The target is venom toxin OcyC11-like isoform X1 from Amphibalanus amphitrite, or possibly one domain of it.

Target sequence: MAAHRCCTGPLPLLLLGLLLSWVPLCHGAAWTRPATVHPGREGECYVSEDDVDVPGGIYLKPGQDYYRSPAACEVFKCRESSRGLELSFSSCGVLIPSEGCTLVSDDSVNYPHCCPEIRCTGSRRC

Starting nanobody, numbered sequentially along the chain: DVQLVESGGGLVQPGGSLRLSCAASESFLSRYNMAWYRQGPGEQRELVAVILIDGSTQYADSVKGRFTISRDNAKNMVYLLMSNLRPEDTAVYYCNRYAGRPWGQGTQVTVSS

The predicted pose of the binder on its target:
């Protein structure tokens, strides 16, 4: 994936002593909420069928992660906190390629490594 | 299970308008970035528009200024309002969460005189 990164600007270092950060920050949808807990499975996070492609949903034990690859580059995490059992969700930052650029991704790995990256062919610096 | 159902497609003349709808469960739309994609005949599926959790929107260059994505969390609907339609907008349109799979059946939009 590094060979497919696009860089900002033609000069990464300015003679005026200003440093530019090239660390791109991609923010996907992410949230944490109190877990839905079903009777008889009080110690587990319920993740609904609406959230995953599993009939009836799934149940996660505390400390358990559920990666949705290859169906989606997303992860659900079940954790205990001082406020009780919590379910969290993370996904990739939104990228829409401009003219001369495409999205590339690797569906065979788990979040965050499956997240799309922009590859551009015009004025490449990568 | 069917999570997302697209509708509102049809045949329209160039310059016309259509509103596509995407119905989802109540707990679905407010927690995810939602997107419309399209696939024309013999073409790869392309991203058209995204509405983020915070309500902000992003568009492919080919549709900026003509298409508007929106969301109604109370009705659990995502919409794509398409204006000033062109023959090259002819495609099957799909609604899904950003970078999500699998795809639904989609809704056909055909723009021809």
């Amino acid at each position: 994936m590094a060979a497919h990164r696009c860089c900002t600007g033609p000069l990464p270092l300015l003679l005026l002593g200003l440093l530019l950060s090239w660390v791109p920050l991609c923010h996907g949808a992410a949230w944490t909420r109190p877990a839905t807990v079903h009777p008889g499975r009080e110690g587990e996070c319920y993740v609904s069928e609406d959230d995953v492609d599993v009939p009836g949903g799934i149940y996660l034990k505390p400390g358990q992660d559920y990666y949705r690859s290859p169906a989606a580059c997303e992860v659900f995490k079940c954790r205990e906190s001082s406020r009780g059992l919590e379910l969290s969700f993370s996904s990739c930052g939104v990228l829409i390629p401009s003219e001369g650029c495409t999205l590339v991704s690797d569906d065979s790995v788990n979040y965050p490594h499956c997240c799309p990256e922009i590859r551009c062919t015009g004025s490449r610096r990568c | 299970d069917v999570q997302l159902v697209e509708s509102g497609g049809g045949l329209v003349q160039p310059g016309g308008s259509l509103r596509l709808s995407c119905a989802a469960s109540e707990s679905f739309l407010s927690r995810y970035n939602m997107a419309w994609y399209r696939q024309g005949p013999g073409e790869q599926r392309e991203l058209v528009a995204v509405i983020l959790i915070d309500g902000s929107t992003q568009y492919a260059d080919s549709v900026k200024g003509r298409f508007t994505i929106s969301r109604d969390n109370a009705k659990n609907m995502v919409y794509l309002l398409m204006s000033n339609l062109r023959p090259e907008d002819t495609a099957v349109y799909y609604c899904n969460r950003y970078a999500g799979r699998p795809w639904g059946q989609g809704t056909q939009v055909t723009v021809s005189s």

No experiment stands behind the structures or binding outcomes described here; all are computed predictions.

The first mutant carries threonine in place of Arg31, asparagine in place of Val50 and leucine in place of Ile53, and its predicted binding strength shrinks sharply against the parent, the best design so far. In the parent, Arg31 of CDR1 lies against target Trp31 and forms a salt bridge with target Asp51. In CDR2, Val50 meets target Val94 and Ile96, while Ile53 meets target Ala29. The mutant cannot be placed reliably, so lost charge pairing and hydrophobic contact are only plausible causes.

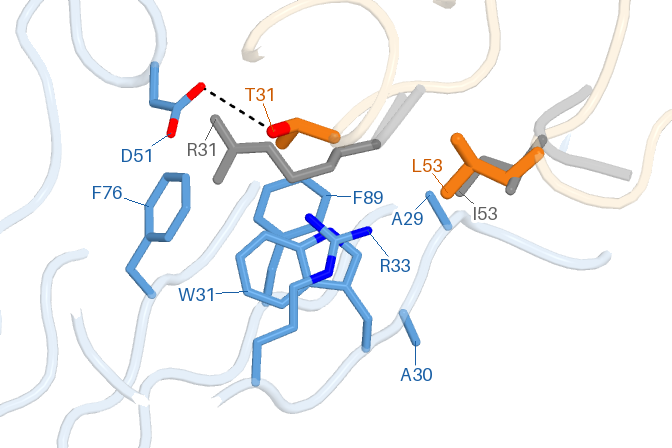
Threonine in place of Arg31 and leucine in place of Ile53 near target Ala29, Trp31 and Asp51, with old side chains gray, new ones orange and target residues blue. Here and below, any dashes link polar atoms that lie close in one sampled model; the text goes by what most predictions agree on, which may be fewer bonds.

Leucine in place of Phe28 with tryptophan in place of Arg97 is estimated to diminish binding greatly. Phe28 only grazes target Asp50, but Arg97 of CDR3 pairs with target Glu74 and hydrogen-bonds to the backbone of target Asp51. Tryptophan cannot supply that charge, which may matter, although the mutant's pose is uncertain.

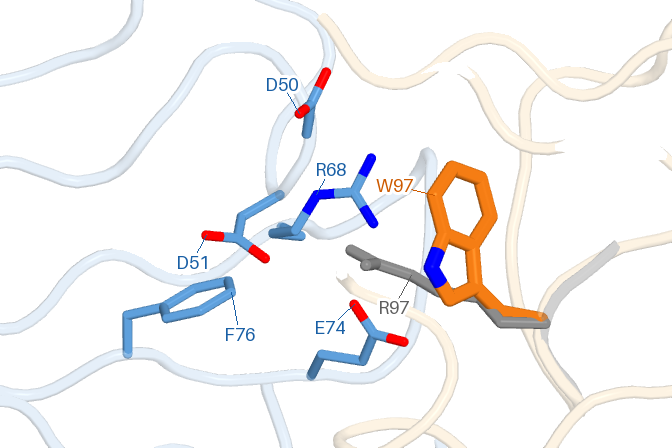
Tryptophan in place of Arg97, overlaid on the parent's pose, near target Asp51, Arg68 and Glu74.

With arginine in place of Tyr32 and leucine in place of Ala99, the mutant outperforms the parent in prediction, and both edits are carried forward. Tyr32 hydrogen-bonds to target Asp51 and rests on target Phe89. Arginine keeps the Phe89 contact and forms salt bridges with target Asp51 and Glu74, while binder Arg97 loses its bonds to those residues. Leu99 reaches target Cys92 and Pro116, where alanine offers only marginal contact nearby. Added hydrophobic burial may explain the gain, but neither edit is tested alone.

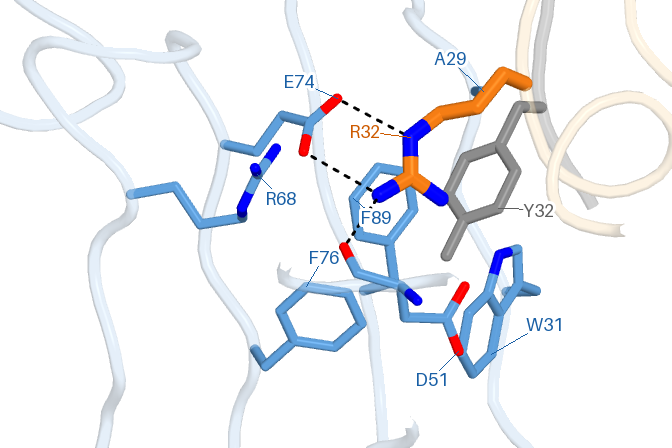
Arginine in place of Tyr32 near target Asp51, Glu74 and Phe89.

The binder bearing serine in place of Gly100 is predicted to engage the target more tightly than the parent does, and it becomes the new parent. Glycine has no stable contact, and serine merely brushes target Arg68, Ala71 and Ala72. Elsewhere, binder Val2 and Phe28 settle against target Asp50, while Leu99 leaves target Cys92. These contacts do not clearly explain the gain; serine may restrict the flexibility of CDR3.

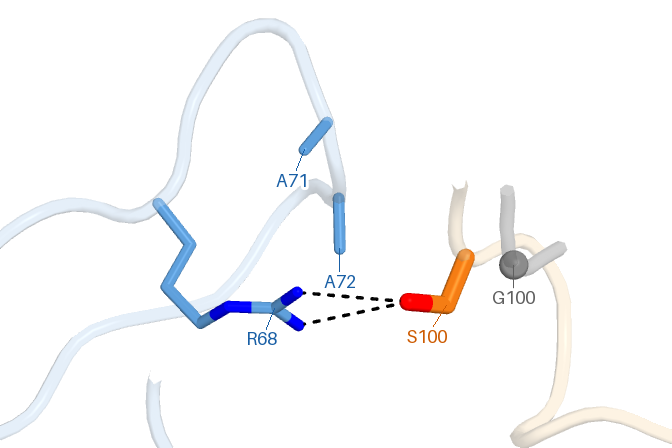
Serine in place of Gly100 near target Arg68, Ala71 and Ala72.

The computed outcome for tyrosine in place of Arg31 with alanine in place of Ser100 is a large loss. Tyrosine preserves the backbone hydrogen bond and packing with target Trp31 but gives up the salt bridge to target Asp51 and contact with target Arg33. Ala100 scarcely reaches the target, and binder Phe28 and Arg97 lose contacts with target Asp50. The missing charge is a likely contributor.

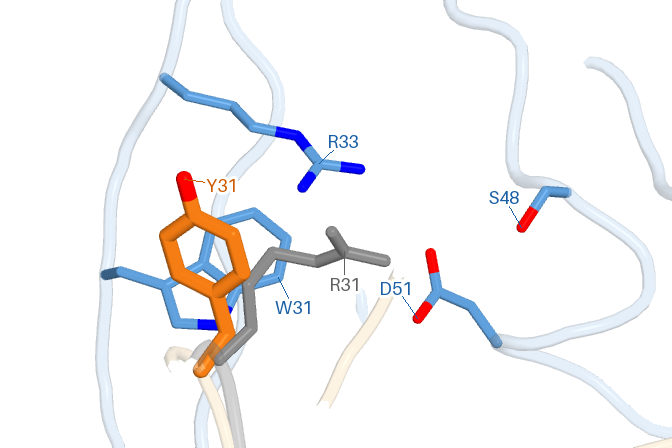
Tyrosine in place of Arg31 near target Trp31, Arg33 and Asp51.

Given glutamine in place of Tyr98, modelled binding drops. This CDR3 tyrosine covers target Val94 and hydrogen-bonds to the backbone of target Leu95. Glutamine bonds instead to the target backbone at Cys92 and Gly93, and binder Asn33 also loses touch with Val94. The new polar bonds apparently do not repay the lost packing.

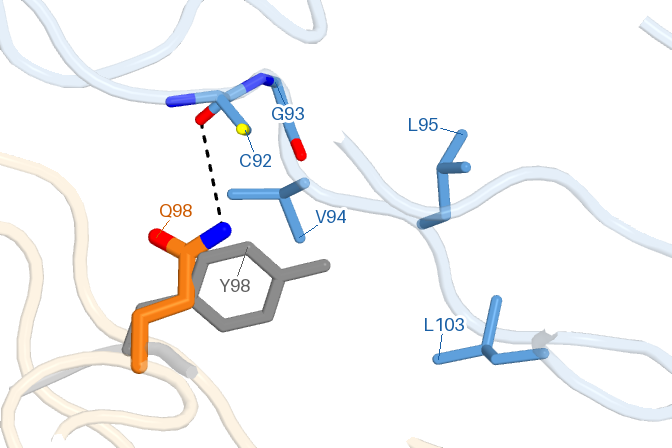
Glutamine in place of Tyr98 near target Cys92, Gly93, Val94 and Leu95.

For the mutant with serine in place of Arg31, leucine in place of Tyr98 and lysine in place of Leu99, expected binding strength shrinks severely. No dependable pose emerges. The edits remove the groups that bond to target Asp51 and Leu95 and introduce a charge where Leu99 meets the nonpolar target residues Leu103 and Pro116, so any of them could be costly.

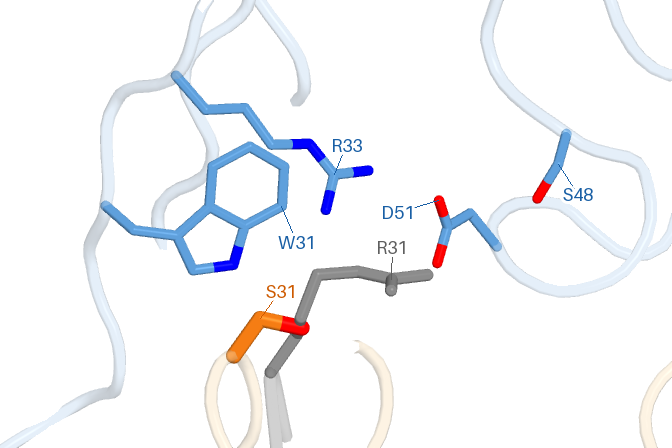
Serine in place of Arg31 near target Trp31, Arg33 and Asp51.

Aspartate in place of Phe28 is estimated to diminish binding. The ring's packing against target Asp50 gives way to a backbone hydrogen bond, and binder Ser27 gains a bond to Asp50 as binder Glu26 loses contact with it. Placing a carboxylate beside this acidic target helix probably outweighs the added bonds.

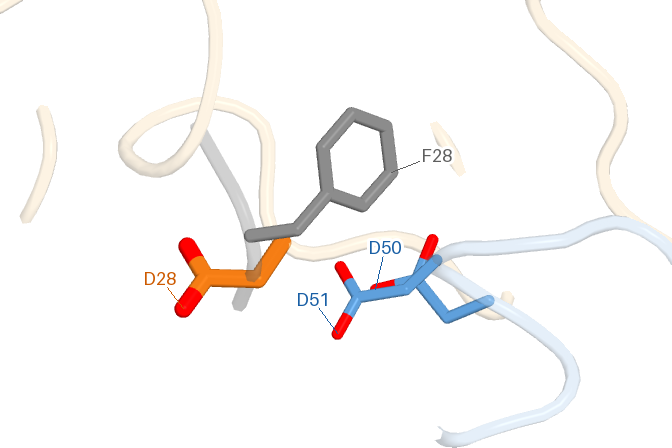
Aspartate in place of Phe28 near target Asp50 and Asp51.

The combination of tyrosine in place of Arg31, threonine in place of Asn33 and arginine in place of Tyr98 is predicted to underperform the parent by a wide margin. In the parent, Asn33 and Tyr98 both touch target Val94, and Arg31 pairs with target Asp51. Both patches may suffer, but the mutant's placement is too uncertain to tell.

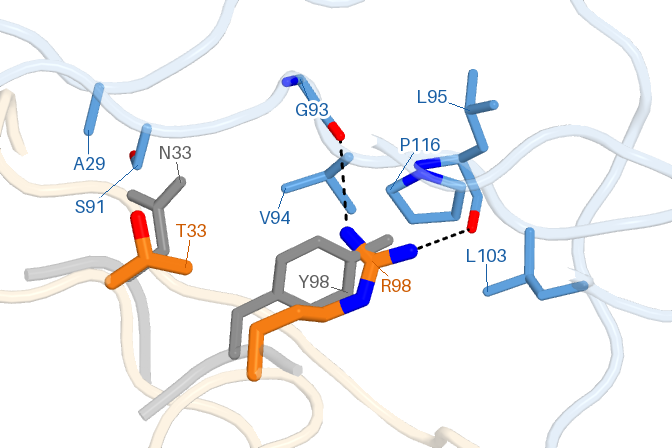
Arginine in place of Tyr98 and threonine in place of Asn33 near target Ala29, Val94 and Leu95.

The binder bearing glutamate in place of Leu52, asparagine in place of Thr57 and histidine in place of Ser100 is expected to engage the target about as tightly as the parent, which is retained. Glu52 still lies against target Val94, and position 57 remains without stable contact. His100 goes beyond serine's light touch to hydrogen-bond with target Arg68 and Glu74. Binder Leu99 regains target Cys92, while Arg97 loses its bond to the backbone of target Asp50, so gains and costs may cancel.

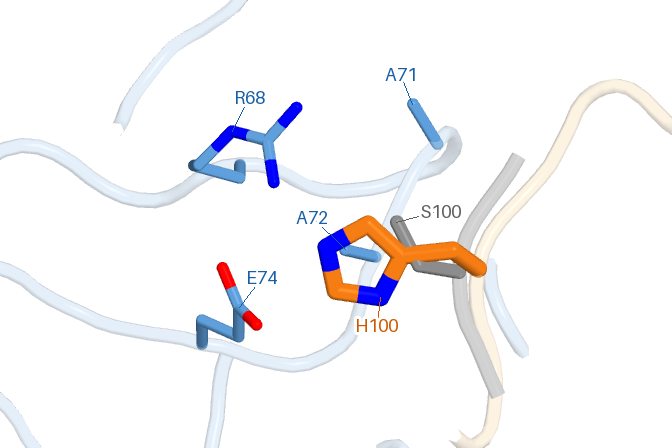
Histidine in place of Ser100 near target Arg68, Ala72 and Glu74.

Relative to the parent, the predicted outcome for asparagine in place of Tyr98 is a large loss. Asparagine still touches target Val94 but bonds to the target backbone at Cys92 rather than Leu95. As with glutamine, an amide seems unable to reproduce tyrosine's reach and broad aromatic surface.

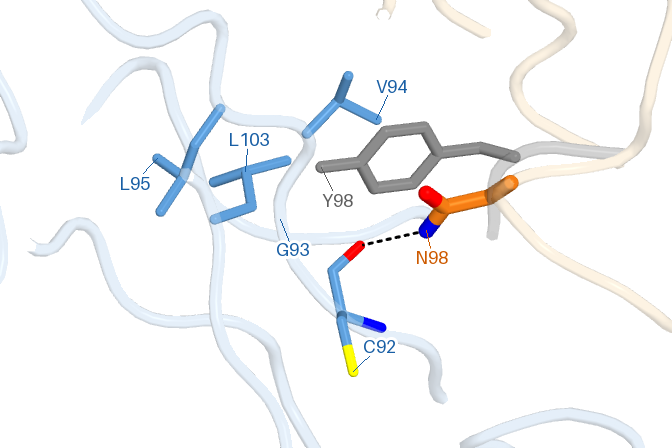
Asparagine in place of Tyr98 near target Cys92, Val94 and Leu95.

Given glycine in place of Asn33, arginine in place of Leu52 and arginine in place of Ser100, computed binding drops steeply. Asn33 and Leu52 both contact target Val94 in the parent, and Ser100 lies near target Arg68. Poorer packing and charge repulsion are possible, though there is no trustworthy pose to confirm either.

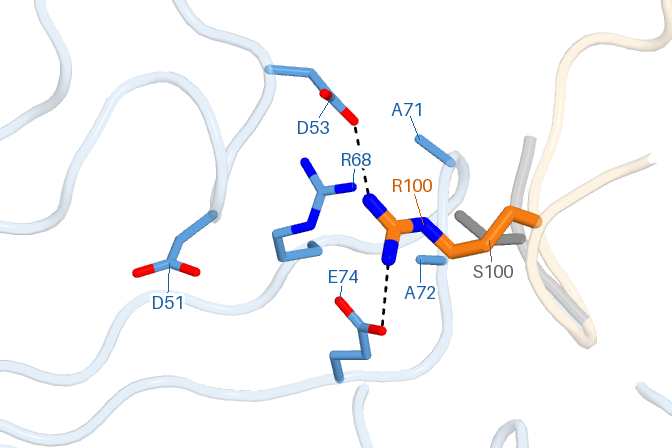
Arginine in place of Ser100 near target Asp53, Arg68 and Glu74.

For the mutant with glutamate in place of Arg101, predicted binding strength grows, and the edit is kept. This CDR3 position retains its packing and backbone pairing with target Ala71. It gives up a salt bridge to target Asp107 and a bond to the backbone of target Pro70, but gains a backbone hydrogen bond to target Arg68. A negative charge may suit the neighbourhood of that arginine better, even without a salt bridge.

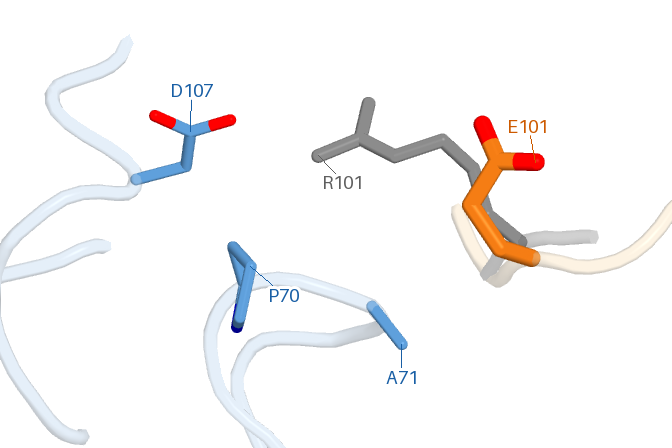
Glutamate in place of Arg101 near target Pro70, Ala71 and Asp107.

Together, leucine in place of Glu26, arginine in place of Tyr59 and arginine in place of Ser100 are estimated to weaken binding greatly. Positions 26 and 59 have little target contact before or after. Ser100, which in this parent hydrogen-bonds to target Arg68, gives way to a side chain that pairs with target Asp53 and Glu74 but brings positive charge close to Arg68. Binder Phe28 and Leu99 also lose packing, so the new salt bridges may come at too high a price.

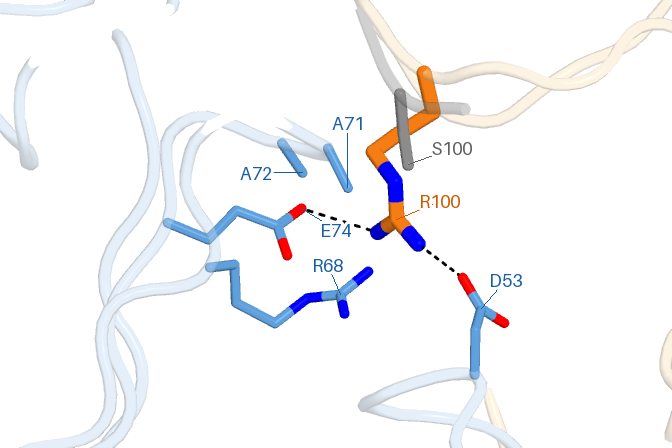
Arginine in place of Ser100 beside target Asp53, Arg68, Ala72 and Glu74.

With proline in place of Arg31, alanine in place of Leu99 and arginine in place of Ser100, the mutant falls far short of the parent in prediction. Its binding geometry is unresolved. Proline lacks both arginine's charge and a backbone NH, alanine is probably too short to reach target Leu103 and Pro116, and arginine may again be repelled by target Arg68.

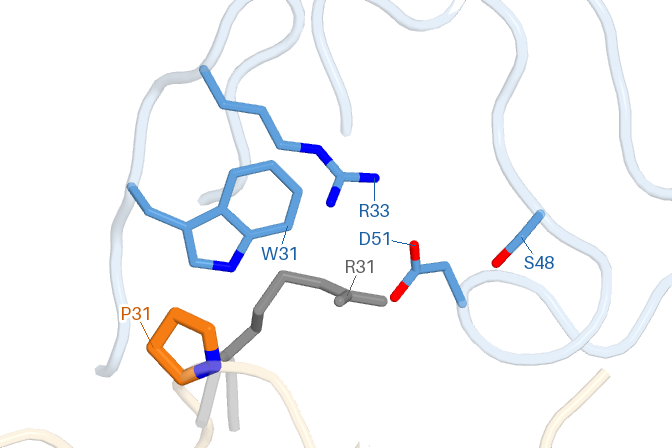
Proline in place of Arg31, overlaid on the parent's pose, near target Trp31 and Asp51.

The binder bearing tyrosine in place of Arg32, isoleucine in place of Met34 and leucine in place of Ile53 is modelled to engage the target more tightly than the parent, and all three edits are kept. The restored Tyr32 hydrogen-bonds to target Asp51, giving up arginine's salt bridge with target Glu74 but removing a positive charge near target Arg68. Position 34 stays off the interface, and position 53 stays on target Ala29. Binder Ser30, Asp61 and Arg97 gain hydrogen bonds, while some contacts with target Asp50 and Asp53 disappear. No single edit can be credited, but arginine at 32 appears dispensable.

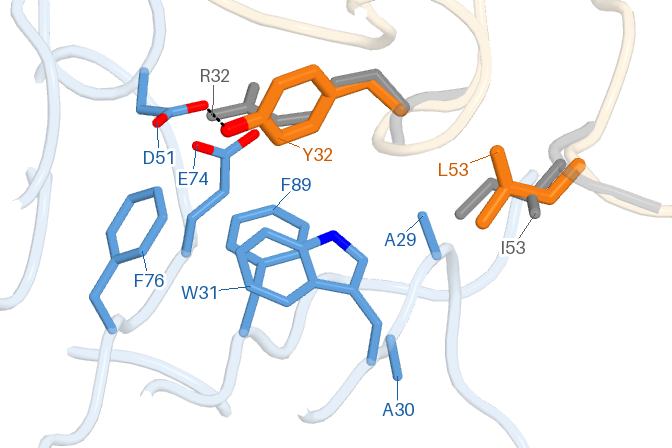
Tyrosine in place of Arg32 and leucine in place of Ile53 near target Ala29, Asp51 and Phe89.

The computed outcome for glycine in place of Glu101 is a loss. Glutamate's backbone bonds to target Arg68 and Ala71 vanish along with its packing, leaving only a faint contact with Arg68. A side chain here may help hold the backbone in position.

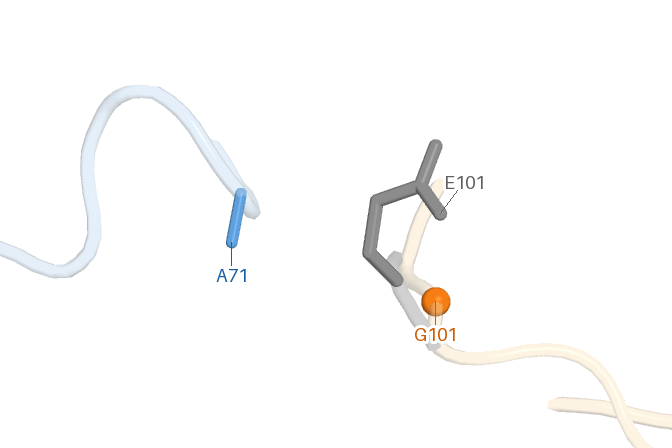
Glycine in place of Glu101 near target Ala71.

Given glycine in place of Phe28 and tyrosine in place of Leu52, predicted binding drops sharply. In the parent, Phe28 only skims target Asp50, and Leu52 sits against target Val94. Glycine might loosen CDR1 and tyrosine might crowd the valine, but without a reliable pose both ideas remain conjecture.

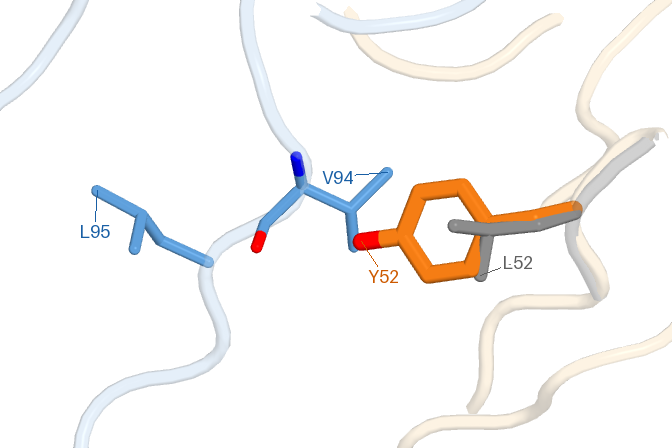
Tyrosine in place of Leu52, overlaid on the parent's pose, near target Val94 and Leu95.

The best design overall is the last parent, which is predicted to bind far better than the starting nanobody. It carries isoleucine in place of Met34, leucine in place of Ile53, leucine in place of Ala99, serine in place of Gly100 and glutamate in place of Arg101, and its interface is modelled with confidence.

Final sequence: DVQLVESGGGLVQPGGSLRLSCAASESFLSRYNIAWYRQGPGEQRELVAVILLDGSTQYADSVKGRFTISRDNAKNMVYLLMSNLRPEDTAVYYCNRYLSEPWGQGTQVTVSS

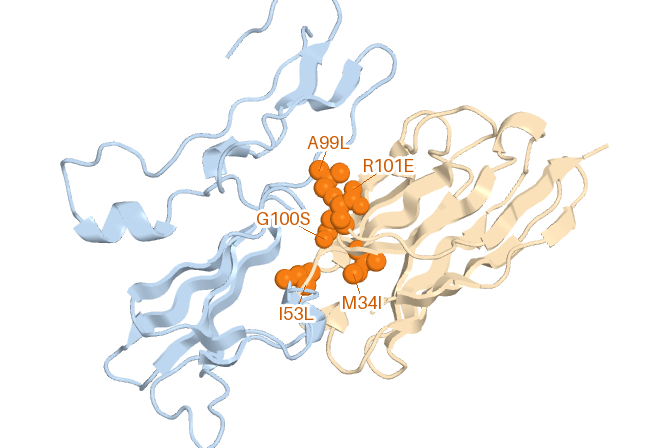
The whole final complex, with the target pale blue, the binder pale orange and side chains that differ from the start as orange spheres.

The predictions favor a binder that covers the target's hydrophobic Val94 to Ile96 stretch, using Leu47, Val50, Leu52 and especially Tyr98, whose importance single edits support. They also favor a nonpolar Leu99 against target Leu103 and Pro116. Binder Arg31, Tyr32 and Arg97 supply charge and hydrogen bonds around target Asp51 and Glu74; every mutant lacking either arginine fares much worse, though each carries other edits too. Near target Arg68 and Ala71, the preference is for serine at binder position 100, with histidine apparently tolerated, and glutamate at 101. The binder residues to avoid, on these predictions, are amides at 98, aspartate at 28, glycine at 101 and, less certainly, arginine at 100.